Q: A tyrosine stands at one edge of a largely helical site on tRNA N6-adenosine threonylcarbamoyltransferase from an unclassified Candidatus Omnitrophota bacterium. An 83-residue minibinder is the first template, the design each trial must beat.

Target: MKSSGKAERRKKKKKRAPLPVSRSPVYTLGVETSCDETSCAVIKNGTEILSNVVSSSLFRHKKFGGVVPEIASRHSMEQIRCVFHEALEEAKIKASDLDLIAVTQGPGLIGSLLVGVSFAKALAYELEIPLVGVNHMEAHLVSNFFERPAPKKYVGLLVSGGHTMITFCHHQTIKVLGETIDDAVGEAYDKVAKILGLGYPGGPVIDALSKKGNPRAVLFTRPKLQGRFDTSFSGIKTAVLYLVKDPKTGRPKAHAPSKEDIAASFQHAVIGWLIDKVLDASEDRGVSDIVVGGGVSANSYLRKKLGWEAGARGYQVWFPPISLSTDNGAMIAKRGYELYKKGIRSTLNMTGDPALTINKGNG

Starting binder: MKEFDKGLLKFDVIFIALFLKEQDEETQAEVLEVLEEFFEEAKEKGTEEAYKDFKEEMKKIIEDLYKEGEIDEEVYNRLMGKL

Here is the predicted structure of the unmutated complex.
């Protein structure tokens, strides 16, 4: 490590030799802190995961029925240090072996993002190695490509607690075709779970409960939208609320459908609406590969139903391994590696952007 | 104070400096408190001579960050005031 010696001034510090033109970074660190996860990961040669350490604060936030961002605390700064050292130890490398730092720039919670961004910038400064800011949503798509290379073009479905998007990717350039105009599908799951008196996060709880219910017990009206590939999920949450509460009195209804039936019907509706939009986008773009990313990609109903419907059309559906479907540093390292190879570099002026977007693919 | 321990504290100062410039006043106060705790730990673990050398090195790093435009004058002054 450059800082491990007697460093009096930066002008005398050793610079790492530039990688040969024909070679890529060997060890890439990925840093992810966009929400309630703190993760550091080391990948080798852009594909091999040597470590993927994830530390979650979800337990501390469960009692509030949602994620409460940690704005700035000693715990956050100590946690990322511990996670980083553990990632190096598991990978059996030293910090001085790193060739590239990739960090989630956004979207996400600004307080959380700045912990990771500032940490990554400090590492890049101290180690004198390149830094790349990574779009968290793009990284969720590439989490599919550790074991198999990406198809040349695909339609992406990004489904997480905070985002719902349909994308088109060609030669690693990702563009948005449509997105939710209101709640993300994961937000809708969380809100419905809260209405039904279930736990957080809502996705797994609703999915488990849905297996016990009739998916056709309640018929939810599909929203009408101007954007062909846009979605909307706030209306169905309100519809669920009025199934269980009298809107005039706010009191529980005596003859509400069972929680199992509401959960099953809700999931059937929102997943069906998503699948219809994704398949429409695939047909529109002449693409037979569908790539799903984000934490909702772990949903068993989505995996089964999209797999079956796409398969009936001769399409291939990609889901990340469950362990890579939630926020993690390995997906950040992989996307950062891709961006670095495309010539993308960030300076130390880069900072967190809670509203960072993917380029629109509006034709 | 061992060289490894100095390296760890140097990194923490750089990390905190870059983090401070992005924070509001309330958060900056909390972060500066963390920095003071790191300095107190360094004093307890090292010799007086090692700590003095460490402080001079930290001042130089903060000066370099400021000269390079990585932190502004307000953050610079707050950090130097803790040394």
């Amino acid at each position: 490590m450059k800082s491990s010696g007697k460093a009096e001034r930066r002008k005398k510090k050793k610079k790492r030799a530039p990688l040969p033109v024909s070679r890529s970074p060997v060890y890439t660190l990925g840093v992810e802190t966009s929400c309630d996860e703190t993760s550091c990961a080391v990948i080798k040669n852009g594909t091999e995961i040597l470590s993927n350490v994830v530390s979650s604060s979800l337990f501390r936030h469960k009692k509030f029925g949602g994620v409460v961002p940690e704005i700035a605390s000693r715990h956050s700064m100590e946690q990322i240090r511990c996670v980083f050292h553990e990632a190096l130890e598991e990978a059996k490398i030293k910090a001085s072996d790193l060739d590239l730092i990739a960090v989630t720039q956004g979207p996400g919670l600004i307080g959380s993002l700045l912990v990771g961004v500032s940490f990554a910038k400090a590492l890049a400064y101290e180690l004198e190695i390149p830094l790349v800011g990574v779009n968290h949503m793009e990284a969720h798509l590439v989490s599919n490509f550790f074991e198999r290379p990406a198809p040349k073009k695909y339609v992406g479905l990004l489904v997480s607690g905070g985002h719902t998007m349909i994308t088109f990717c060609h030669h690693q350039t990702i563009k948005v075709l449509g997105e939710t105009i209101d709640d993300a599908v994961g937000e809708a799951y969380d809100k419905v779970a809260k209405i039904l008196g279930l736990g957080y996060p809502g996705g797994p709880v609703i999915d488990a409960l849905s297996k016990k219910g009739n998916p056709r017990a309640v018929l939810f009206t599909r929203p009408k939208l101007q954007g062909r590939f846009d979605t909307s999920f706030s209306g169905i949450k309100t519809a669920v609320l009025y199934l269980v509460k009298d809107p005039k009195t706010g009191r529980p209804k005596a003859h509400a459908p069972s929680k199992e039936d509401i959960a099953a019907s809700f999931q059937h509706a929102v997943i069906g609406w998503l699948i219809d939009k994704v398949l429409d986008a695939s047909e529109d773009r002449g693409v037979s590969d569908i790539v799903v990313g984000g934490g909702v990609s772990a949903n068993s109903y989505l995996r089964k139903k999209l797999g079956w419907e796409a398969g009936a059309r001769g399409y291939q559906v990609w889901f990340p391994p469950i362990s890579l479907s939630t926020d993690n540093g390995a997906m950040i390292a992989k996307r950062g590696y891709e961006l670095y190879k495309k010539g993308i570099r960030s300076t130390l002026n880069m900072t967190g952007d809670p509203a960072l977007t993917i380029n629109k693919g509006n034709g | 104070m061992k060289e490894f321990d100095k390296g760890l504290l140097k990194f923490d100062v750089i990390f905190i400096a870059l983090f401070l410039k992005e924070q509001d006043e309330e958060t900056q106060a909390e972060v500066l408190e963390v920095l003071e705790e790191f300095f107190e730990e360094a004093k307890e673990k090292g010799t007086e001579e090692a700590y003095k050398d460490f402080k001079e090195e930290m001042k130089k790093i903060i000066e370099d960050l400021y000269k390079e435009g990585e932190i502004d004058e307000e953050v610079y002054n707050r950090l130097m005031g803790k040394l």

How do they meet?

A: All structures and binding outcomes here are computed, not measured. The binder's first helix lays F11, I14, F15, L18 and F19 across a mostly nonpolar target surface that includes M77, F119 and A122. Its second helix passes the target's R74, and its third reaches that tyrosine, Y125.

Q: The first trial mutates the binder's I to W at position 14 and F to L at position 19. What happens?

A: It is predicted to bind much more weakly. I14 lies against the target's A122 and Y125, and F19 against L114, V115 and S118, but the mutant has no reliable placement. Tryptophan may be too bulky, or leucine may fit poorly; the trial cannot separate them.

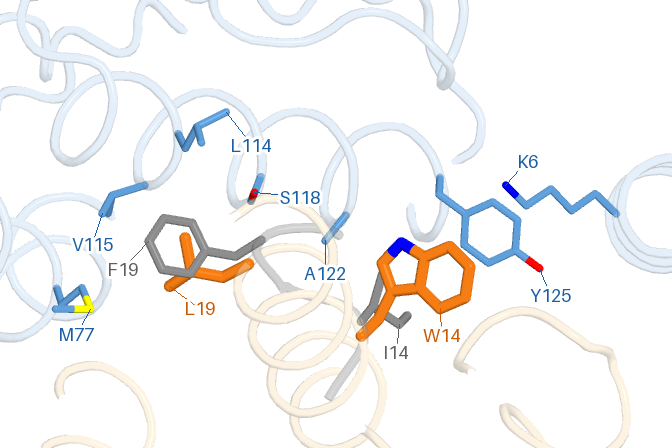
I to W at position 14 and F to L at position 19 near target M77, L114, V115, S118, A122 and Y125, with old side chains gray, new ones orange and target residues blue. Only one of the repeated predictions is pictured each time, with dashes for its possible hydrogen bonds; the text counts only contacts that most of the models share.

Q: What about L to F at position 18?

A: This design is predicted to bind more tightly and becomes the template. Leucine touches the target's K121 and A122, while phenylalanine also reaches S118, Y125 and L348, probably filling space that leucine leaves open. Binder I16 and F38 also gain contact with target M77 and R74, respectively.

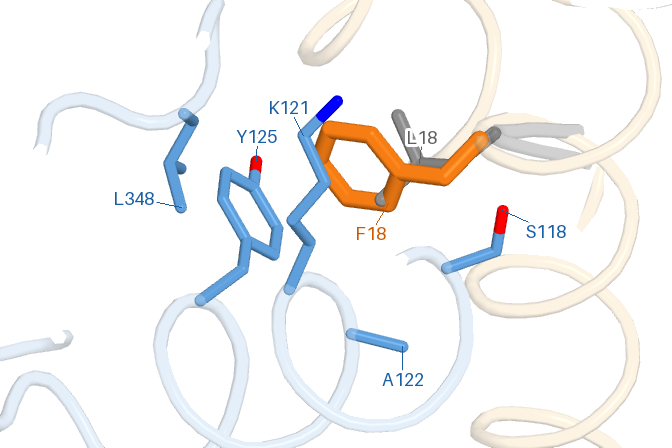
L to F at position 18, with target S118, K121, A122, Y125 and L348.

Q: And E to D at position 63, in the third helix?

A: Predicted binding is about the same, so the template stays. Neither acid makes a lasting contact with the target.

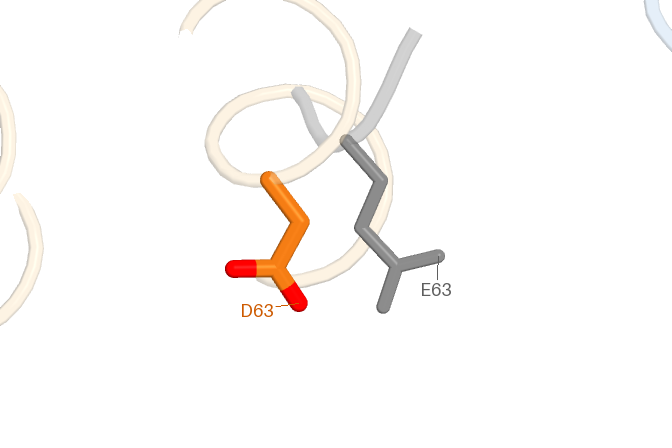
E to D at position 63, with no target residue near enough to draw.

Q: How does F to Y at position 19 fare?

A: It leaves predicted binding essentially unchanged. Tyrosine keeps the target's L114, V115 and S118 but loses A72 and M77, which F19 touches in this template. The hydroxyl seems tolerated without adding anything.

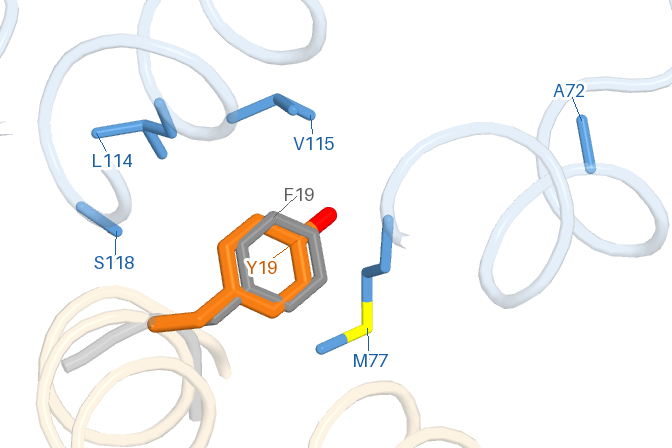
F to Y at position 19, with target A72, M77, L114, V115 and S118.

Q: Suppose F to Y at position 19 comes with Y to L at position 66?

A: Again the prediction hardly moves, and neither is kept. Y19 retains the target's M77 this time, and binder position 66 stays off the interface with either side chain.

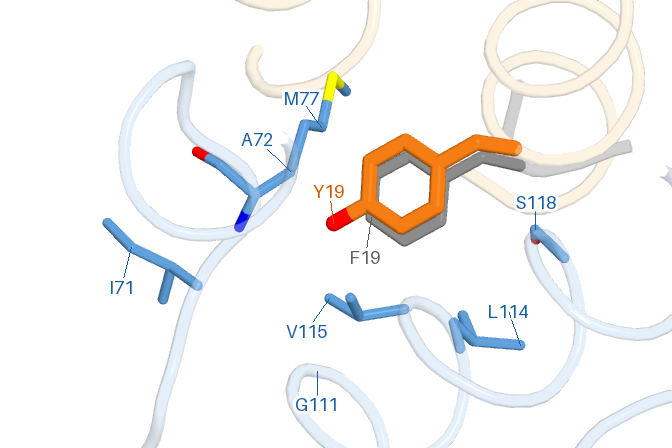
F to Y at position 19, with target A72, M77, L114, V115 and S118.

Q: What follows from E to R at position 68?

A: Binding is expected to be similar, so the template holds. Arginine leans on the target's Y125 instead of hydrogen bonding to it. Binder D64 takes over that bond, and binder K21 forms one with target N349, so the changes may balance.

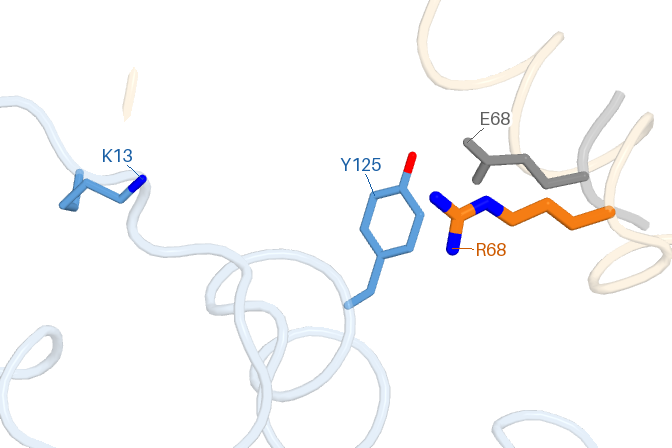
E to R at position 68, with target K13 and Y125.

Q: Next come F to E at position 19 and E to K at position 22.

A: The pair is predicted to bind far more weakly, with no dependable docked arrangement. Glutamate would put a charge against the target's nonpolar L114 and V115. Lysine removes the acid that hydrogen bonds to target T351, and brings positive charge near target K121. Either could be responsible.

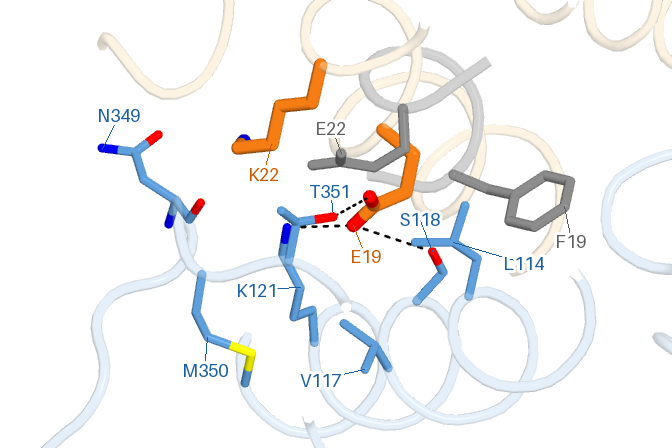
F to E at position 19 and E to K at position 22, with target L114, S118, K121 and T351.

Q: What about F to R at position 38 with K to D at position 60?

A: Predicted binding stays about level, and neither is adopted. F38 rests against the target's R74, whereas R38 sits near the like-charged R81. D60 only grazes target R9. The contacts look poorer overall, so they do not explain the level result.

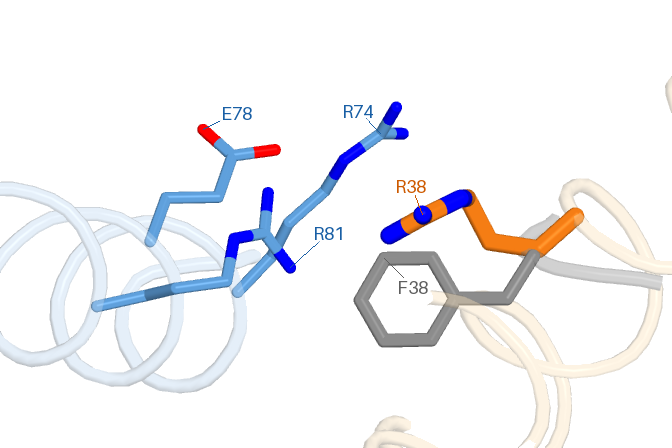
F to R at position 38, with target R74, E78 and R81.

Q: And K to D at position 10 with E to A at position 41?

A: Much weaker binding is predicted, and the binder's position becomes uncertain. In the template, binder K10 forms a salt bridge with target E126, and binder E41 with target R74. One mutation reverses a charge and the other deletes one, so both bridges would go, though their shares of the loss are unknown.

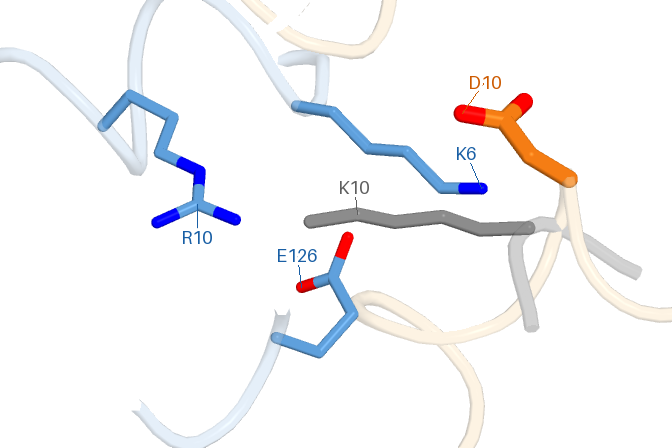
K to D at position 10, with target K6, R10 and E126.

Q: What does E to K at position 57 do?

A: The mutant is predicted to bind more weakly. Neither side chain holds a steady contact with the target, so the contacts offer no explanation.

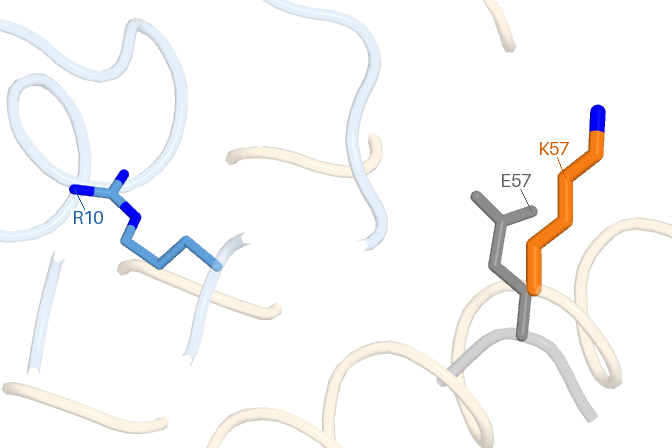
E to K at position 57, with target R10.

Q: How about K to E at position 10 and E to V at position 22?

A: Together they are predicted to bind much more weakly. E10 faces the target's E126 with a like charge where there was a salt bridge. V22 still touches target L114 but cannot make the side-chain hydrogen bond to T351. Both losses plausibly matter.

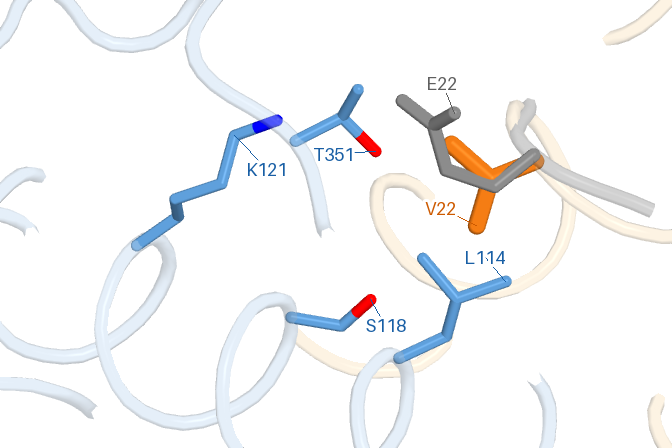
E to V at position 22, with target L114, S118, K121 and T351.

Q: In the second helix, what of T to W at position 27 and V to Y at position 34?

A: This design is predicted to bind far more weakly. W27 brushes the target's S73 instead of I71 and A72, and Y34 adds M77 to its R74 contact. However, the binder shifts and its F38 leaves R74, suggesting that the added bulk does not fit.

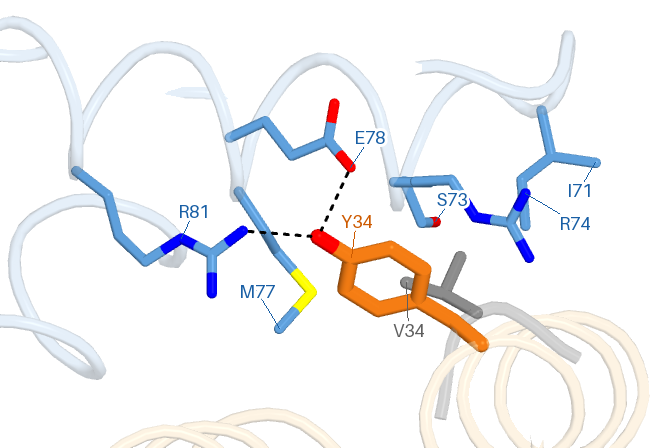
V to Y at position 34, with target S73, R74, M77, E78 and R81.

Q: And E to K at position 22 with T to V at position 27?

A: Weaker binding is predicted. K22 loses both the target's L114 and the hydrogen bond to T351, while V27, like threonine, only skims I71. Position 22 is the likelier cause, though it is not changed alone.

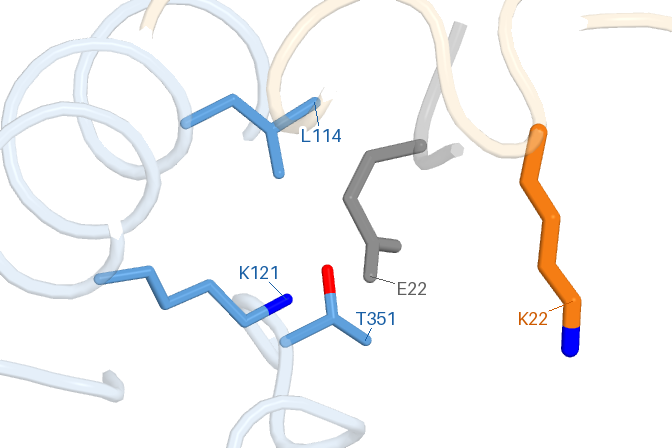
E to K at position 22, with target L114, K121 and T351.

Q: What happens with F to I at position 19?

A: Predicted binding is much the same, and the template stands. Isoleucine keeps only the target's M77, while binder K21 gains hydrogen bonds to N349 and the backbone of L348, perhaps compensating. A ring is apparently not essential here.

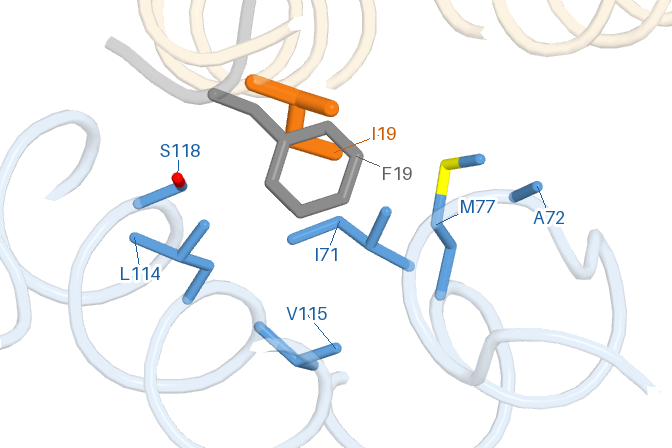
F to I at position 19, with target A72, M77, L114, V115 and S118.

Q: What about F to A at position 15 with F to Y at position 19?

A: This combination is predicted to bind more weakly. F15 nestles among the target's M77, I80, S118 and F119, a space alanine scarcely fills. Y19 touches target L114 and S118, with a backbone hydrogen bond to the latter. Since Y19 alone is neutral, losing the ring at position 15 probably explains the drop.

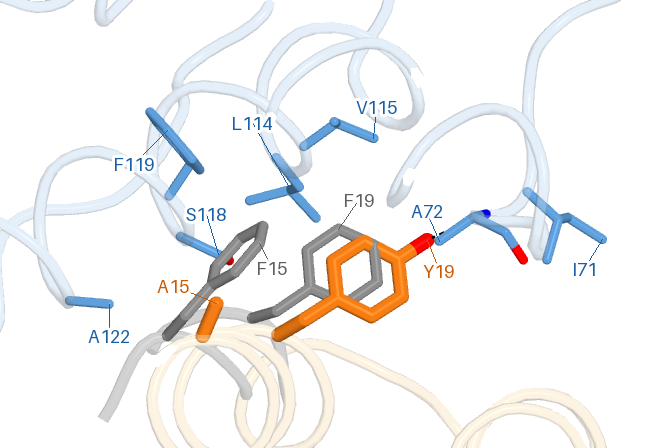
F to A at position 15 and F to Y at position 19, with target L114, V115, S118, F119 and A122.

Q: And E to R at position 68 with E to F at position 70?

A: The design is predicted to bind more tightly, and both mutations enter the template. In the loop after the third helix, E70 touches only the target's L348, whereas F70 spans L348 and Y125. R68 just brushes Y125, but binder I61 now meets it, and the hydrogen bonds from binder D64 and K21 seen earlier with R68 return. Because R68 alone is neutral, the gain probably comes from F70, possibly with its help.

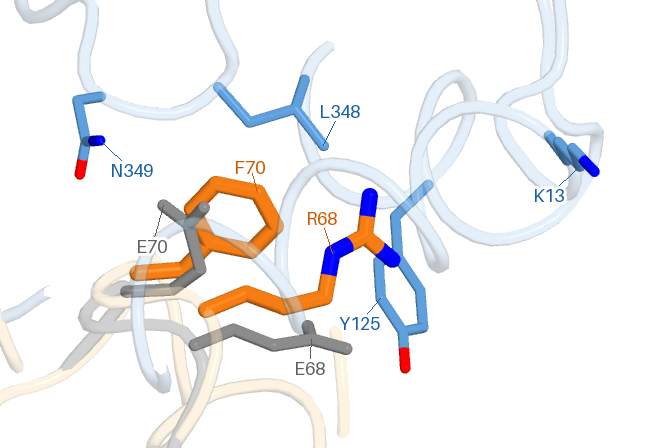
E to R at position 68 and E to F at position 70, with target K13, Y125, L348 and N349.

Q: Which design is best overall?

A: That last one, which carries F18, R68 and F70. It is predicted to bind much more tightly than the start, with a confidently modelled interface.

Final binder: MKEFDKGLLKFDVIFIAFFLKEQDEETQAEVLEVLEEFFEEAKEKGTEEAYKDFKEEMKKIIEDLYKRGFIDEEVYNRLMGKL

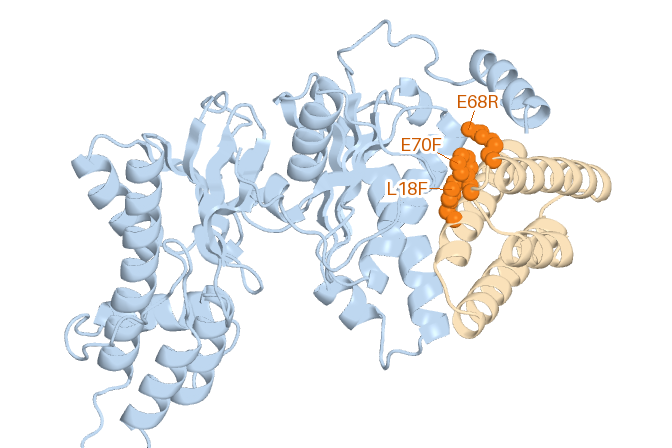
The final complex, with the target pale blue, the binder pale orange and side chains that differ from the start as orange spheres.

Q: What does this target want from a binder?

A: The predictions favor a nonpolar first-helix face, with F11, I14 and a large side chain at position 15 covering the target around M77, F119 and A122. They also favor phenylalanines at positions 18 and 70, both reaching the target's Y125 and L348. Binder position 19 accepts F, Y or I.

Around that core, the favored designs pair binder K10 with target E126, D12 with R81, E37 and E41 with R74, and E22 with T351. They avoid acids at positions 10 and 19, loss of E22, and large rings at positions 14, 27 and 34, although those warnings all come from paired mutations. Lysine at position 57 is also disfavored, for reasons the contacts leave open.